Design review of a minibinder against an ATP-binding protein from Azonexaceae

The starting design is a helical minibinder of 88 residues that rests its first and third helices against an ATP-binding protein from Azonexaceae. The target sequence used here may be a single domain of that protein. All structures and outcomes are computational predictions, and no effect on binding has been measured experimentally.

Target: MAANSTDISVCARLSELPRLMLALAAEARQLGCSEDITLRLQLIVEELFTNTVTHGHGSGNDATVTCRITPHPSGILLRYADAAPAYDLTRAPEQTASEAVIGGLGIALVRGLSQDVRYARQDGLNVCEILI

Starting design: EEKRRKLSKAIIKDVIKFARKKLKENGGEDLDEVKEEVYEYLDEEIKDIDDEEFRKILKIILERLIDKIIAIFQLWKELEKEEEEEEQ

Co-folded model of the target and the binder:
């Protein structure tokens, strides 16, 4: 009850990324997050969003991404949901050097930036819950 | 494989900490110089890794991470600037 949580929703298009980043920073600021937590949040969401856009090919054109951050005793809890085809980031294979050149930052980076990462497929949504 | 994951997490943490330190020390001025210093720090962190493929992967991933950190810092500066102008 100390702070309000707000859903931040954008279309899964790379052109929406700057708007998403700024909205996350504003919400983190209202929750009193440190600069370190805010930076980690933005890096994680950028990676997840890029994966959503990449893996959303051939699916609905207006797929929505919804982010919610809530206070947690040890940091913040991010809920990231997208309507793309099922894709479990936590089970992605490790990258080779050539894949790293053309790919994103991957699950290793998300885990390195966070305390815990969980995935579920629920009601047609990919849902990641990440403790930062 | 688990040793690689633990090493990656440790290096990521060190790079983030160093980048934030340098960005704060320079007050957001001369970001190209900060970027170069953080790249040099990364090269020192990974130079002794015997596994050449793993070292290459880390370098690629972490250079992209450094670029993203600097870009986010610039967004934070622009947000602060806009808020100051609105308050006047």
């Amino acid at each position: 009850m100390a702070a309000n949580s707000t859903d931040i929703s954008v279309c899964a298009r790379l052109s929406e990324l700057p708007r998403l980043m700024l909205a996350l920073a504003a919400e983190a600021r209202q929750l009193g997050c440190s600069e370190d937590i805010t930076l980690r949040l933005q890096l994680i969401v950028e990676e997840l969003f890029t994966n959503t856009v990449t893996h959303g090919h051939g699916s609905g054109n207006d797929a929505t991404v919804t982010c919610r951050i809530t206070p947690h005793p040890s940091g913040i809890l991010l809920r990231y949901a997208d309507a793309a085809p099922a894709y479990d980031l936590t089970r992605a294979p490790e990258q080779t050097a050539s894949e790293a050149v053309i790919g994103g930052l991957g699950i290793a980076l998300v885990r390195g930036l966070s305390q815990d990462v969980r995935y579920a497929r629920q009601d047609g949504l990919n849902v990641c819950e990440i403790l930062i | 494989e688990e040793k690689r994951r633990k090493l990656s997490k440790a290096i990521i943490k060190d790079v983030i900490k160093f980048a934030r330190k340098k960005l704060k020390e320079n007050g957001g001025e001369d970001l190209d110089e900060v970027k170069e210093e953080v790249y040099e720090y990364l090269d020192e962190e990974i130079k002794d890794i015997d596994d050449e493929e793993f070292r290459k992967i880390l370098k690629i991933i972490l250079e992209r991470l450094i670029d993203k950190i600097i870009a986010i810092f610039q967004l934070w500066k622009e947000l602060e600037k806009e808020e100051e102008e609105e308050e006047q």

On the binder's third helix, Leu65, Ile69 and Ile72 cover a hydrophobic patch formed by target Leu39, Leu43 and Leu109, while Glu53, Ile57, Ile60 and Arg64 meet the target stretch from Thr96 to Leu105. The first helix lies across target Gly112 and Leu113 and extends to the acidic target residues Glu35 and Asp36.

Each step makes one substitution in the current lead, the best design up to that point, and its computed outcome is given relative to that lead.

1. Binder Lys24 to Met changes a first-helix residue that forms a salt bridge with target Glu35. The variant is inferior by the score, and the starting design remains the lead. Methionine finds no lasting contact with the target. It has much of lysine's length but no charge, so the missing ion pair is the likely cost.

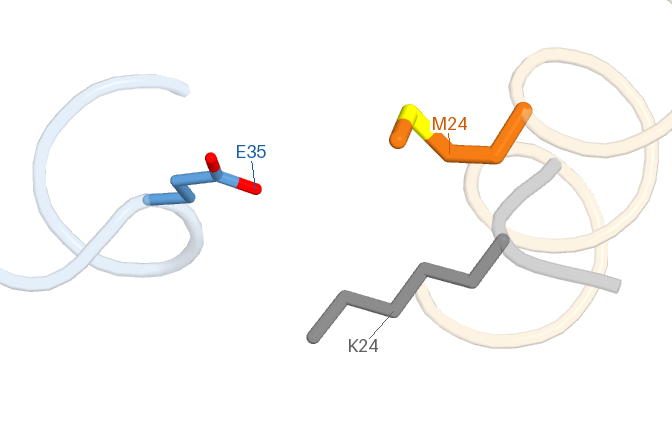
Binder Lys24 to Met beside target Glu35, with the old side chain in gray, the new one in orange and the target residue in blue. Only one of the repeated predictions is pictured each time, with dashes for its possible hydrogen bonds; the text counts only contacts that most of the models share.

2. Binder Lys9 to Thr alters the first helix where it lies against target Gly112. The substitution is expected to hurt greatly and is dropped. The binder can no longer be placed reliably on the target, so there are no new contacts to interpret. A short, branched side chain may be unable to cover the surface that lysine reaches, and threonine is also less suited to a helix.

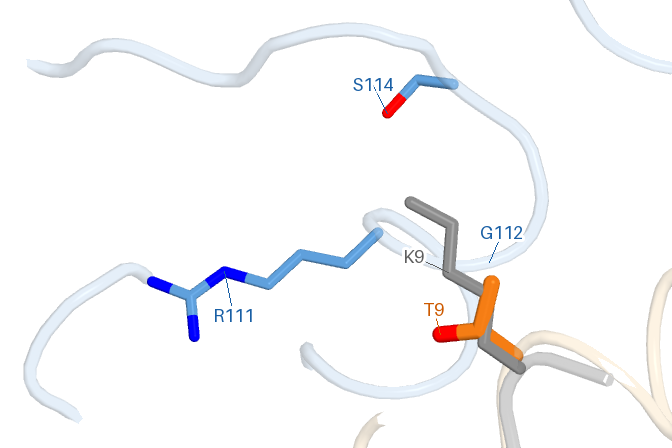
Binder Lys9 to Thr, with target Arg111, Gly112 and Ser114.

3. Binder Lys22 to Leu concerns a first-helix position with no consistent target contact. By the score the two designs are about level, and lysine stays. Leucine does not engage the target either. Elsewhere, binder Ile60 gains contact with target Ala97, and binder Ile16 loses target Leu113. The position probably lies too far from the interface for added hydrophobicity to matter.

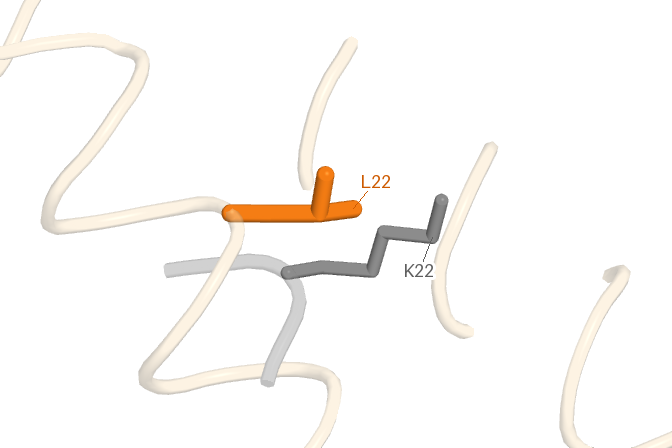
Binder Lys22 to Leu, with no target residue near enough to be drawn.

4. Binder Lys68 to Arg replaces a third-helix residue that lies against target Glu46 and Leu105 and forms a salt bridge with that glutamate. The change is expected neither to help nor to hurt, and is not adopted. Arginine still touches target Glu46 but pairs its charge with target Glu47. Binder Ile12 and Ile16 lose target Leu109 and Leu113, respectively. The adjacent glutamates seem able to accommodate either long, positive side chain.

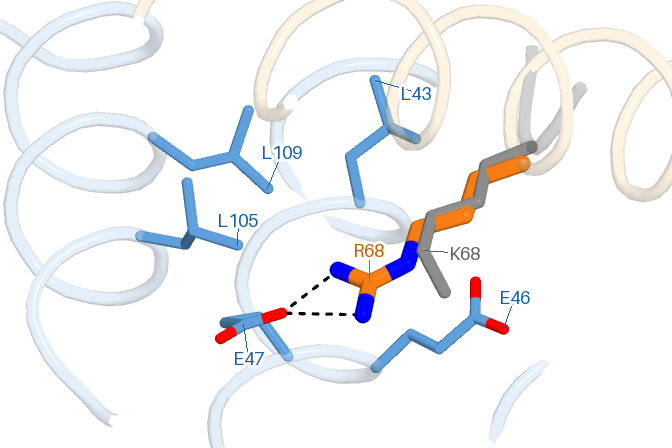
Binder Lys68 to Arg among target Leu43, Glu46, Glu47, Leu105 and Leu109.

5. Binder Leu65 to Phe changes a third-helix residue nestled against target Leu43 and Leu109. The result is far inferior by the score, so leucine is retained. No dependable bound arrangement emerges for the variant. Both residues are hydrophobic, which points to shape as the problem: the broad, rigid ring may not fit the space between the target leucines.

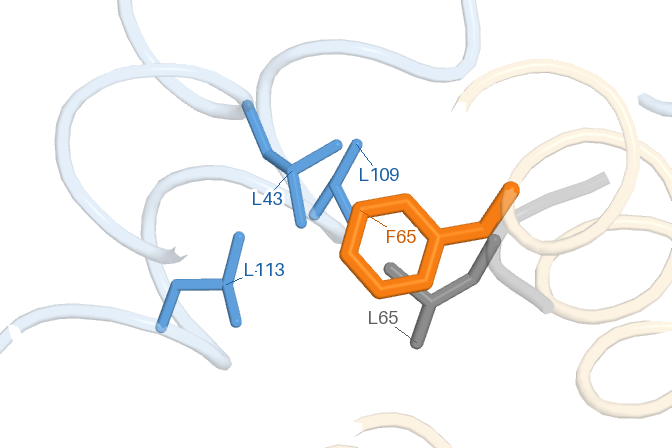
Binder Leu65 to Phe, with target Leu43, Leu109 and Leu113.

6. Binder Ile69 to Leu acts one helical turn farther along, where isoleucine contacts target Leu39 and Leu43. This is expected to hurt severely, and the lead is unchanged. The binder's position on the target becomes uncertain. The two side chains have the same size and differ in branching, so the patch may need isoleucine's particular shape, although no contacts are available to confirm this.

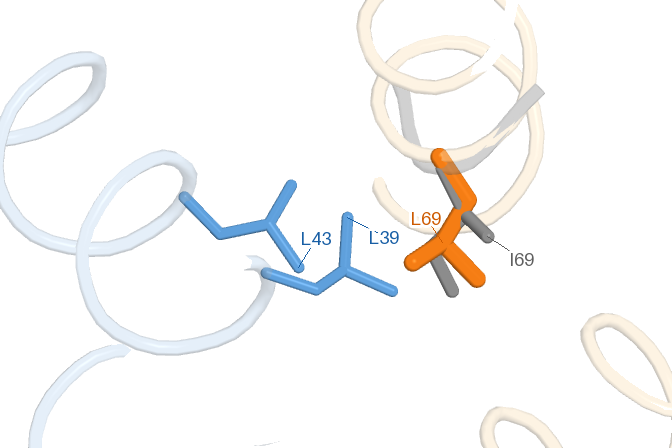
Binder Ile69 to Leu beside target Leu39 and Leu43.

7. Binder Lys9 to Glu reverses the charge of the residue lying over target Gly112. By the score the variant is far inferior, and it is set aside. Its placement is too uncertain to yield contacts. Glutamate suits helices and might have paired with nearby target Arg111, so neither helix preference nor simple charge attraction explains the result. Together with threonine, it suggests a need for lysine's long reach or its terminal amine.

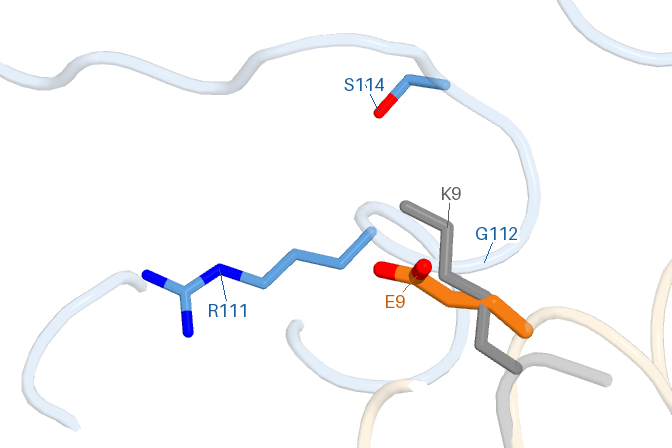
Binder Lys9 to Glu near target Arg111, Gly112 and Ser114.

8. Binder Lys68 to Val puts a short hydrophobic residue where lysine pairs with target Glu46 and touches target Leu105. The substitution is expected to hurt a great deal and is not kept. The model gives no trustworthy position for the binder. Valine cannot form the salt bridge, and it may leave the target's acidic groups partly covered without a polar partner.

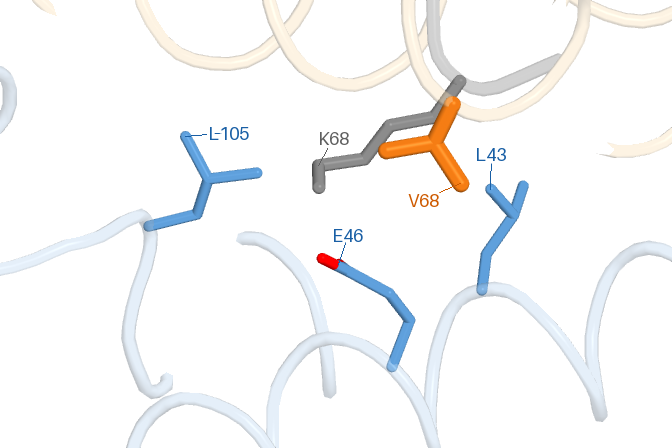
Binder Lys68 to Val, with target Leu43, Glu46 and Leu105.

9. Binder Lys68 to Thr exchanges the same partner of target Glu46 and Leu105 for a short polar residue. This design is inferior by the score, and lysine again stays. Threonine touches target Leu43 and Glu46 without a salt bridge, while binder Ile60 gains target Ala97. Its hydroxyl may suit the acidic surroundings better than valine's methyl, but only arginine has matched lysine, which suggests that length and positive charge matter.

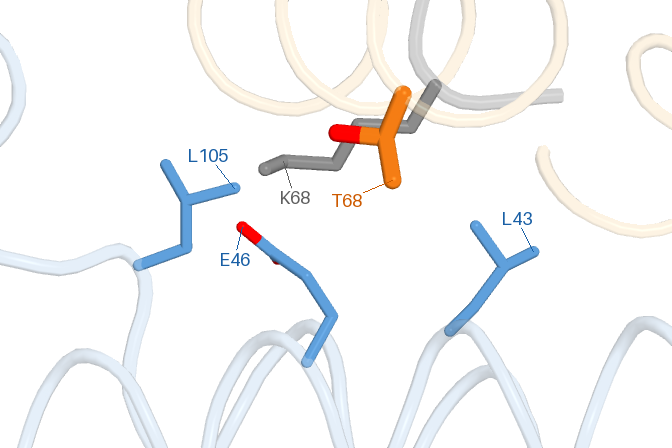
Binder Lys68 to Thr beside target Leu43, Glu46 and Leu105.

10. Binder Leu65 to Trp introduces an indole ring at the position that meets target Leu43 and Leu109. It is expected to hurt badly, leaving the starting design as the current lead. As with phenylalanine, the complex has no reliable geometry. The agreement between the two aromatic residues supports the inference that this site has room for leucine and little more.

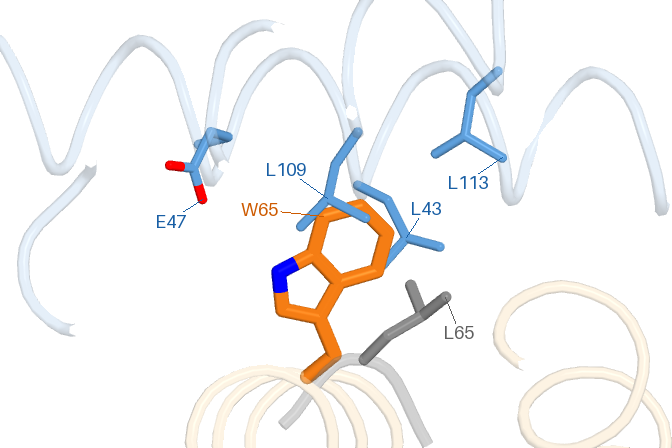
Binder Leu65 to Trp among target Leu43, Glu47, Leu109 and Leu113.

11. Binder Ile61 to Thr changes a third-helix residue that only grazes target Gln95 and Leu105. The variant is superior by the score and becomes the current lead. Threonine makes a definite contact with target Leu105, while binder Ile16 loses target Leu113. A smaller, more polar side chain may let this target loop settle against the helix, though the contacts explain the gain only in part.

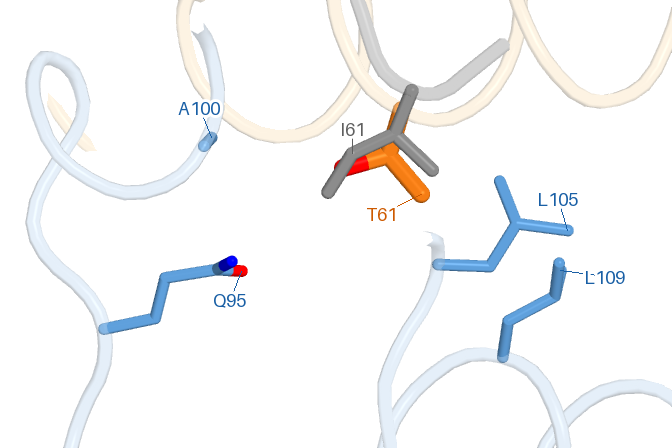
Binder Ile61 to Thr, with target Gln95, Ala100, Leu105 and Leu109.

12. Binder Ser8 to Leu enlarges a first-helix residue that has no regular contact with the target. This substitution is expected to help, and it joins Thr61 in the lead. Leucine reaches target Ala108. Binder Ile60 and Ile72 gain target Ala97 and Met21, respectively, while binder Glu53 loses its packing against target Ala97. Leucine probably fills a gap that serine could not span, and it may also steady the helix.

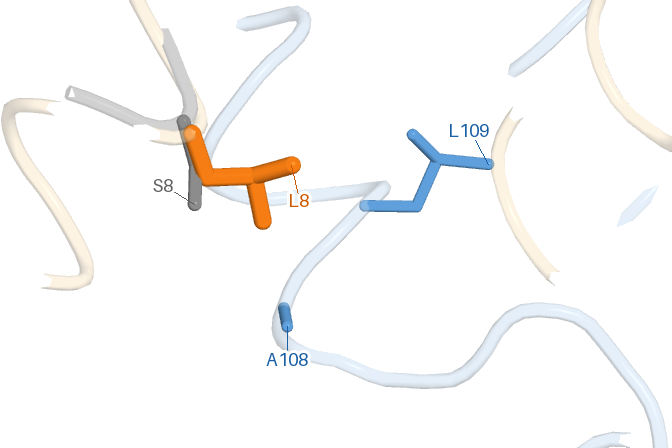
Binder Ser8 to Leu beside target Ala108 and Leu109.

13. Binder Arg4 to Leu lies one turn earlier, where arginine brushes target Glu94. The design is inferior to the current lead by the score, so arginine remains. Leucine makes no sustained target contact. Binder Ile16 gains target Leu39, but binder Lys9 loses a hydrogen bond to the backbone of target Ser114, and binder Arg20 and Ile72 lose their packing against target Asp36 and Met21, respectively. Even a loose attraction to target Glu94 may help position the first helix.

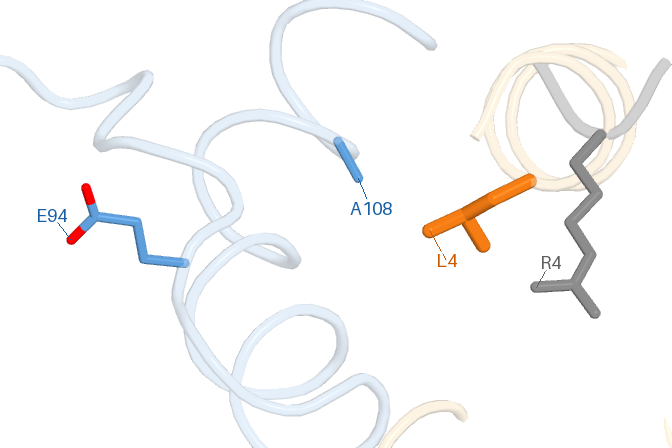
Binder Arg4 to Leu, with target Glu94 and Ala108.

14. Binder Arg20 to Leu replaces a first-helix residue that, in the current lead, forms a salt bridge with target Glu35 and rests against target Asp36. The exchange is expected to help and is carried forward. Leucine contacts target Leu39, as binder Ile16 now does too. Binder Lys68 gains target Leu43, contact with target Met21 passes from binder Ile72 to Leu75, and binder Ile60 loses target Ala97. Fuller hydrophobic cover of target Leu39 appears to outweigh the lost salt bridge.

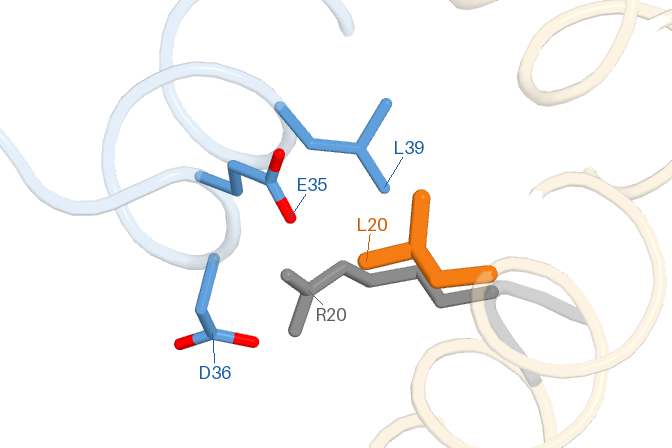
Binder Arg20 to Leu near target Glu35, Asp36 and Leu39.

15. Binder Ile72 to Leu moves the branch point of a third-helix side chain that touches target Leu39, Gln42 and Leu43. By the score this is inferior, and isoleucine is kept. Leucine preserves those contacts and adds target Met21, which binder Leu75 loses. Binder Glu1 also comes close to the similarly charged target Glu94. The new side chain may merely take over its neighbor's contact while fitting less well, but the cause is not clear.

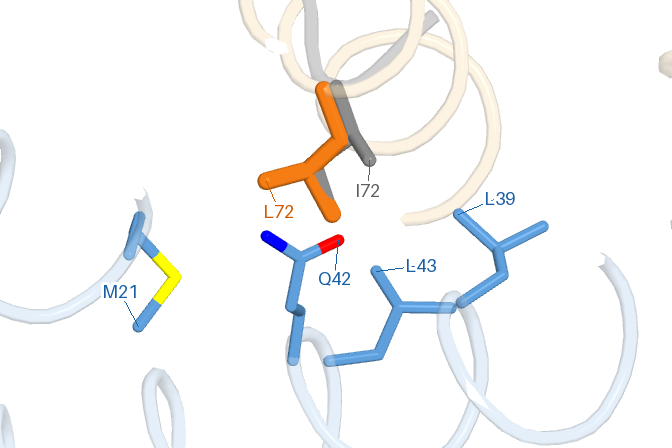
Binder Ile72 to Leu among target Met21, Leu39, Gln42 and Leu43.

16. Binder Arg64 to Tyr changes a third-helix residue that forms hydrogen bonds to the backbone of target Ala100 and Val101. The variant is roughly equal by the score, and the lead keeps arginine. Tyrosine instead forms a hydrogen bond with target Glu47 and lies against target Leu105 and Leu109. Contact with target Leu113 passes from binder Ile12 to Leu65, binder Ile60 gains target Ala97, and binder Lys68 loses target Leu43. The new interactions seem to offset the lost ones.

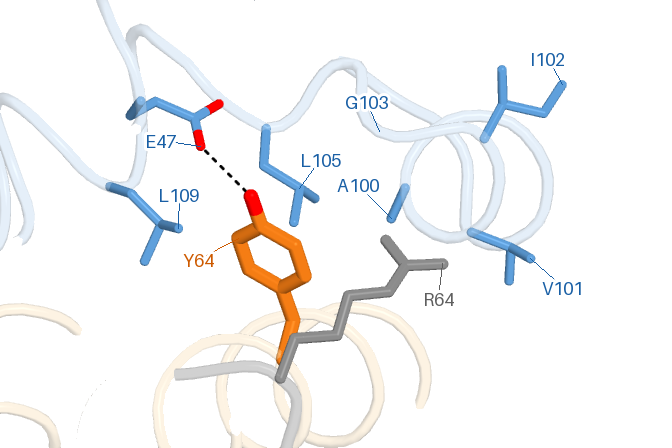
Binder Arg64 to Tyr, with target residues including Glu47, Ala100, Val101, Leu105 and Leu109.

The best design overall comes from step 14 and combines Ile61 to Thr, Ser8 to Leu and Arg20 to Leu. It is far superior to the starting design by the score, and its interface is predicted with confidence.

Final design: EEKRRKLLKAIIKDVIKFALKKLKENGGEDLDEVKEEVYEYLDEEIKDIDDEEFRKILKITLERLIDKIIAIFQLWKELEKEEEEEEQ

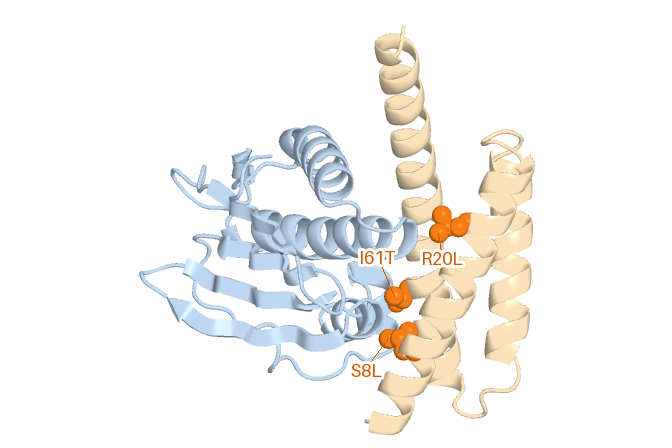
The whole final complex, with the target in pale blue, the binder in pale orange and the side chains that differ from the start as orange spheres.

The predictions favor a binder that covers target Leu39, Leu43 and Leu109 with closely fitted aliphatic side chains: leucine at binder position 65 and isoleucine at 69 and 72. Around that core, they favor leucine at binder positions 8 and 20, reaching target Ala108 and Leu39, and the smaller threonine at 61 beside target Leu105. Binder Trp76 and Glu83 extend the modeled interface to target Gln42 and Arg29, respectively, but no substitution tests their importance.

Among the binder's charged residues, the predictions favor keeping Lys9 over target Gly112 and Ser114, Lys24 beside target Glu35, Arg4 near target Glu94, and lysine or arginine at 68 facing target Glu46 and Glu47. Binder position 64 accepts either arginine or tyrosine, through different contacts. The binder changes to avoid are aromatic rings at 65, leucine at 69 or 72, short uncharged residues at 68, threonine or glutamate at 9, and hydrophobic replacements at 4 or 24 that give up a charge without reaching the target.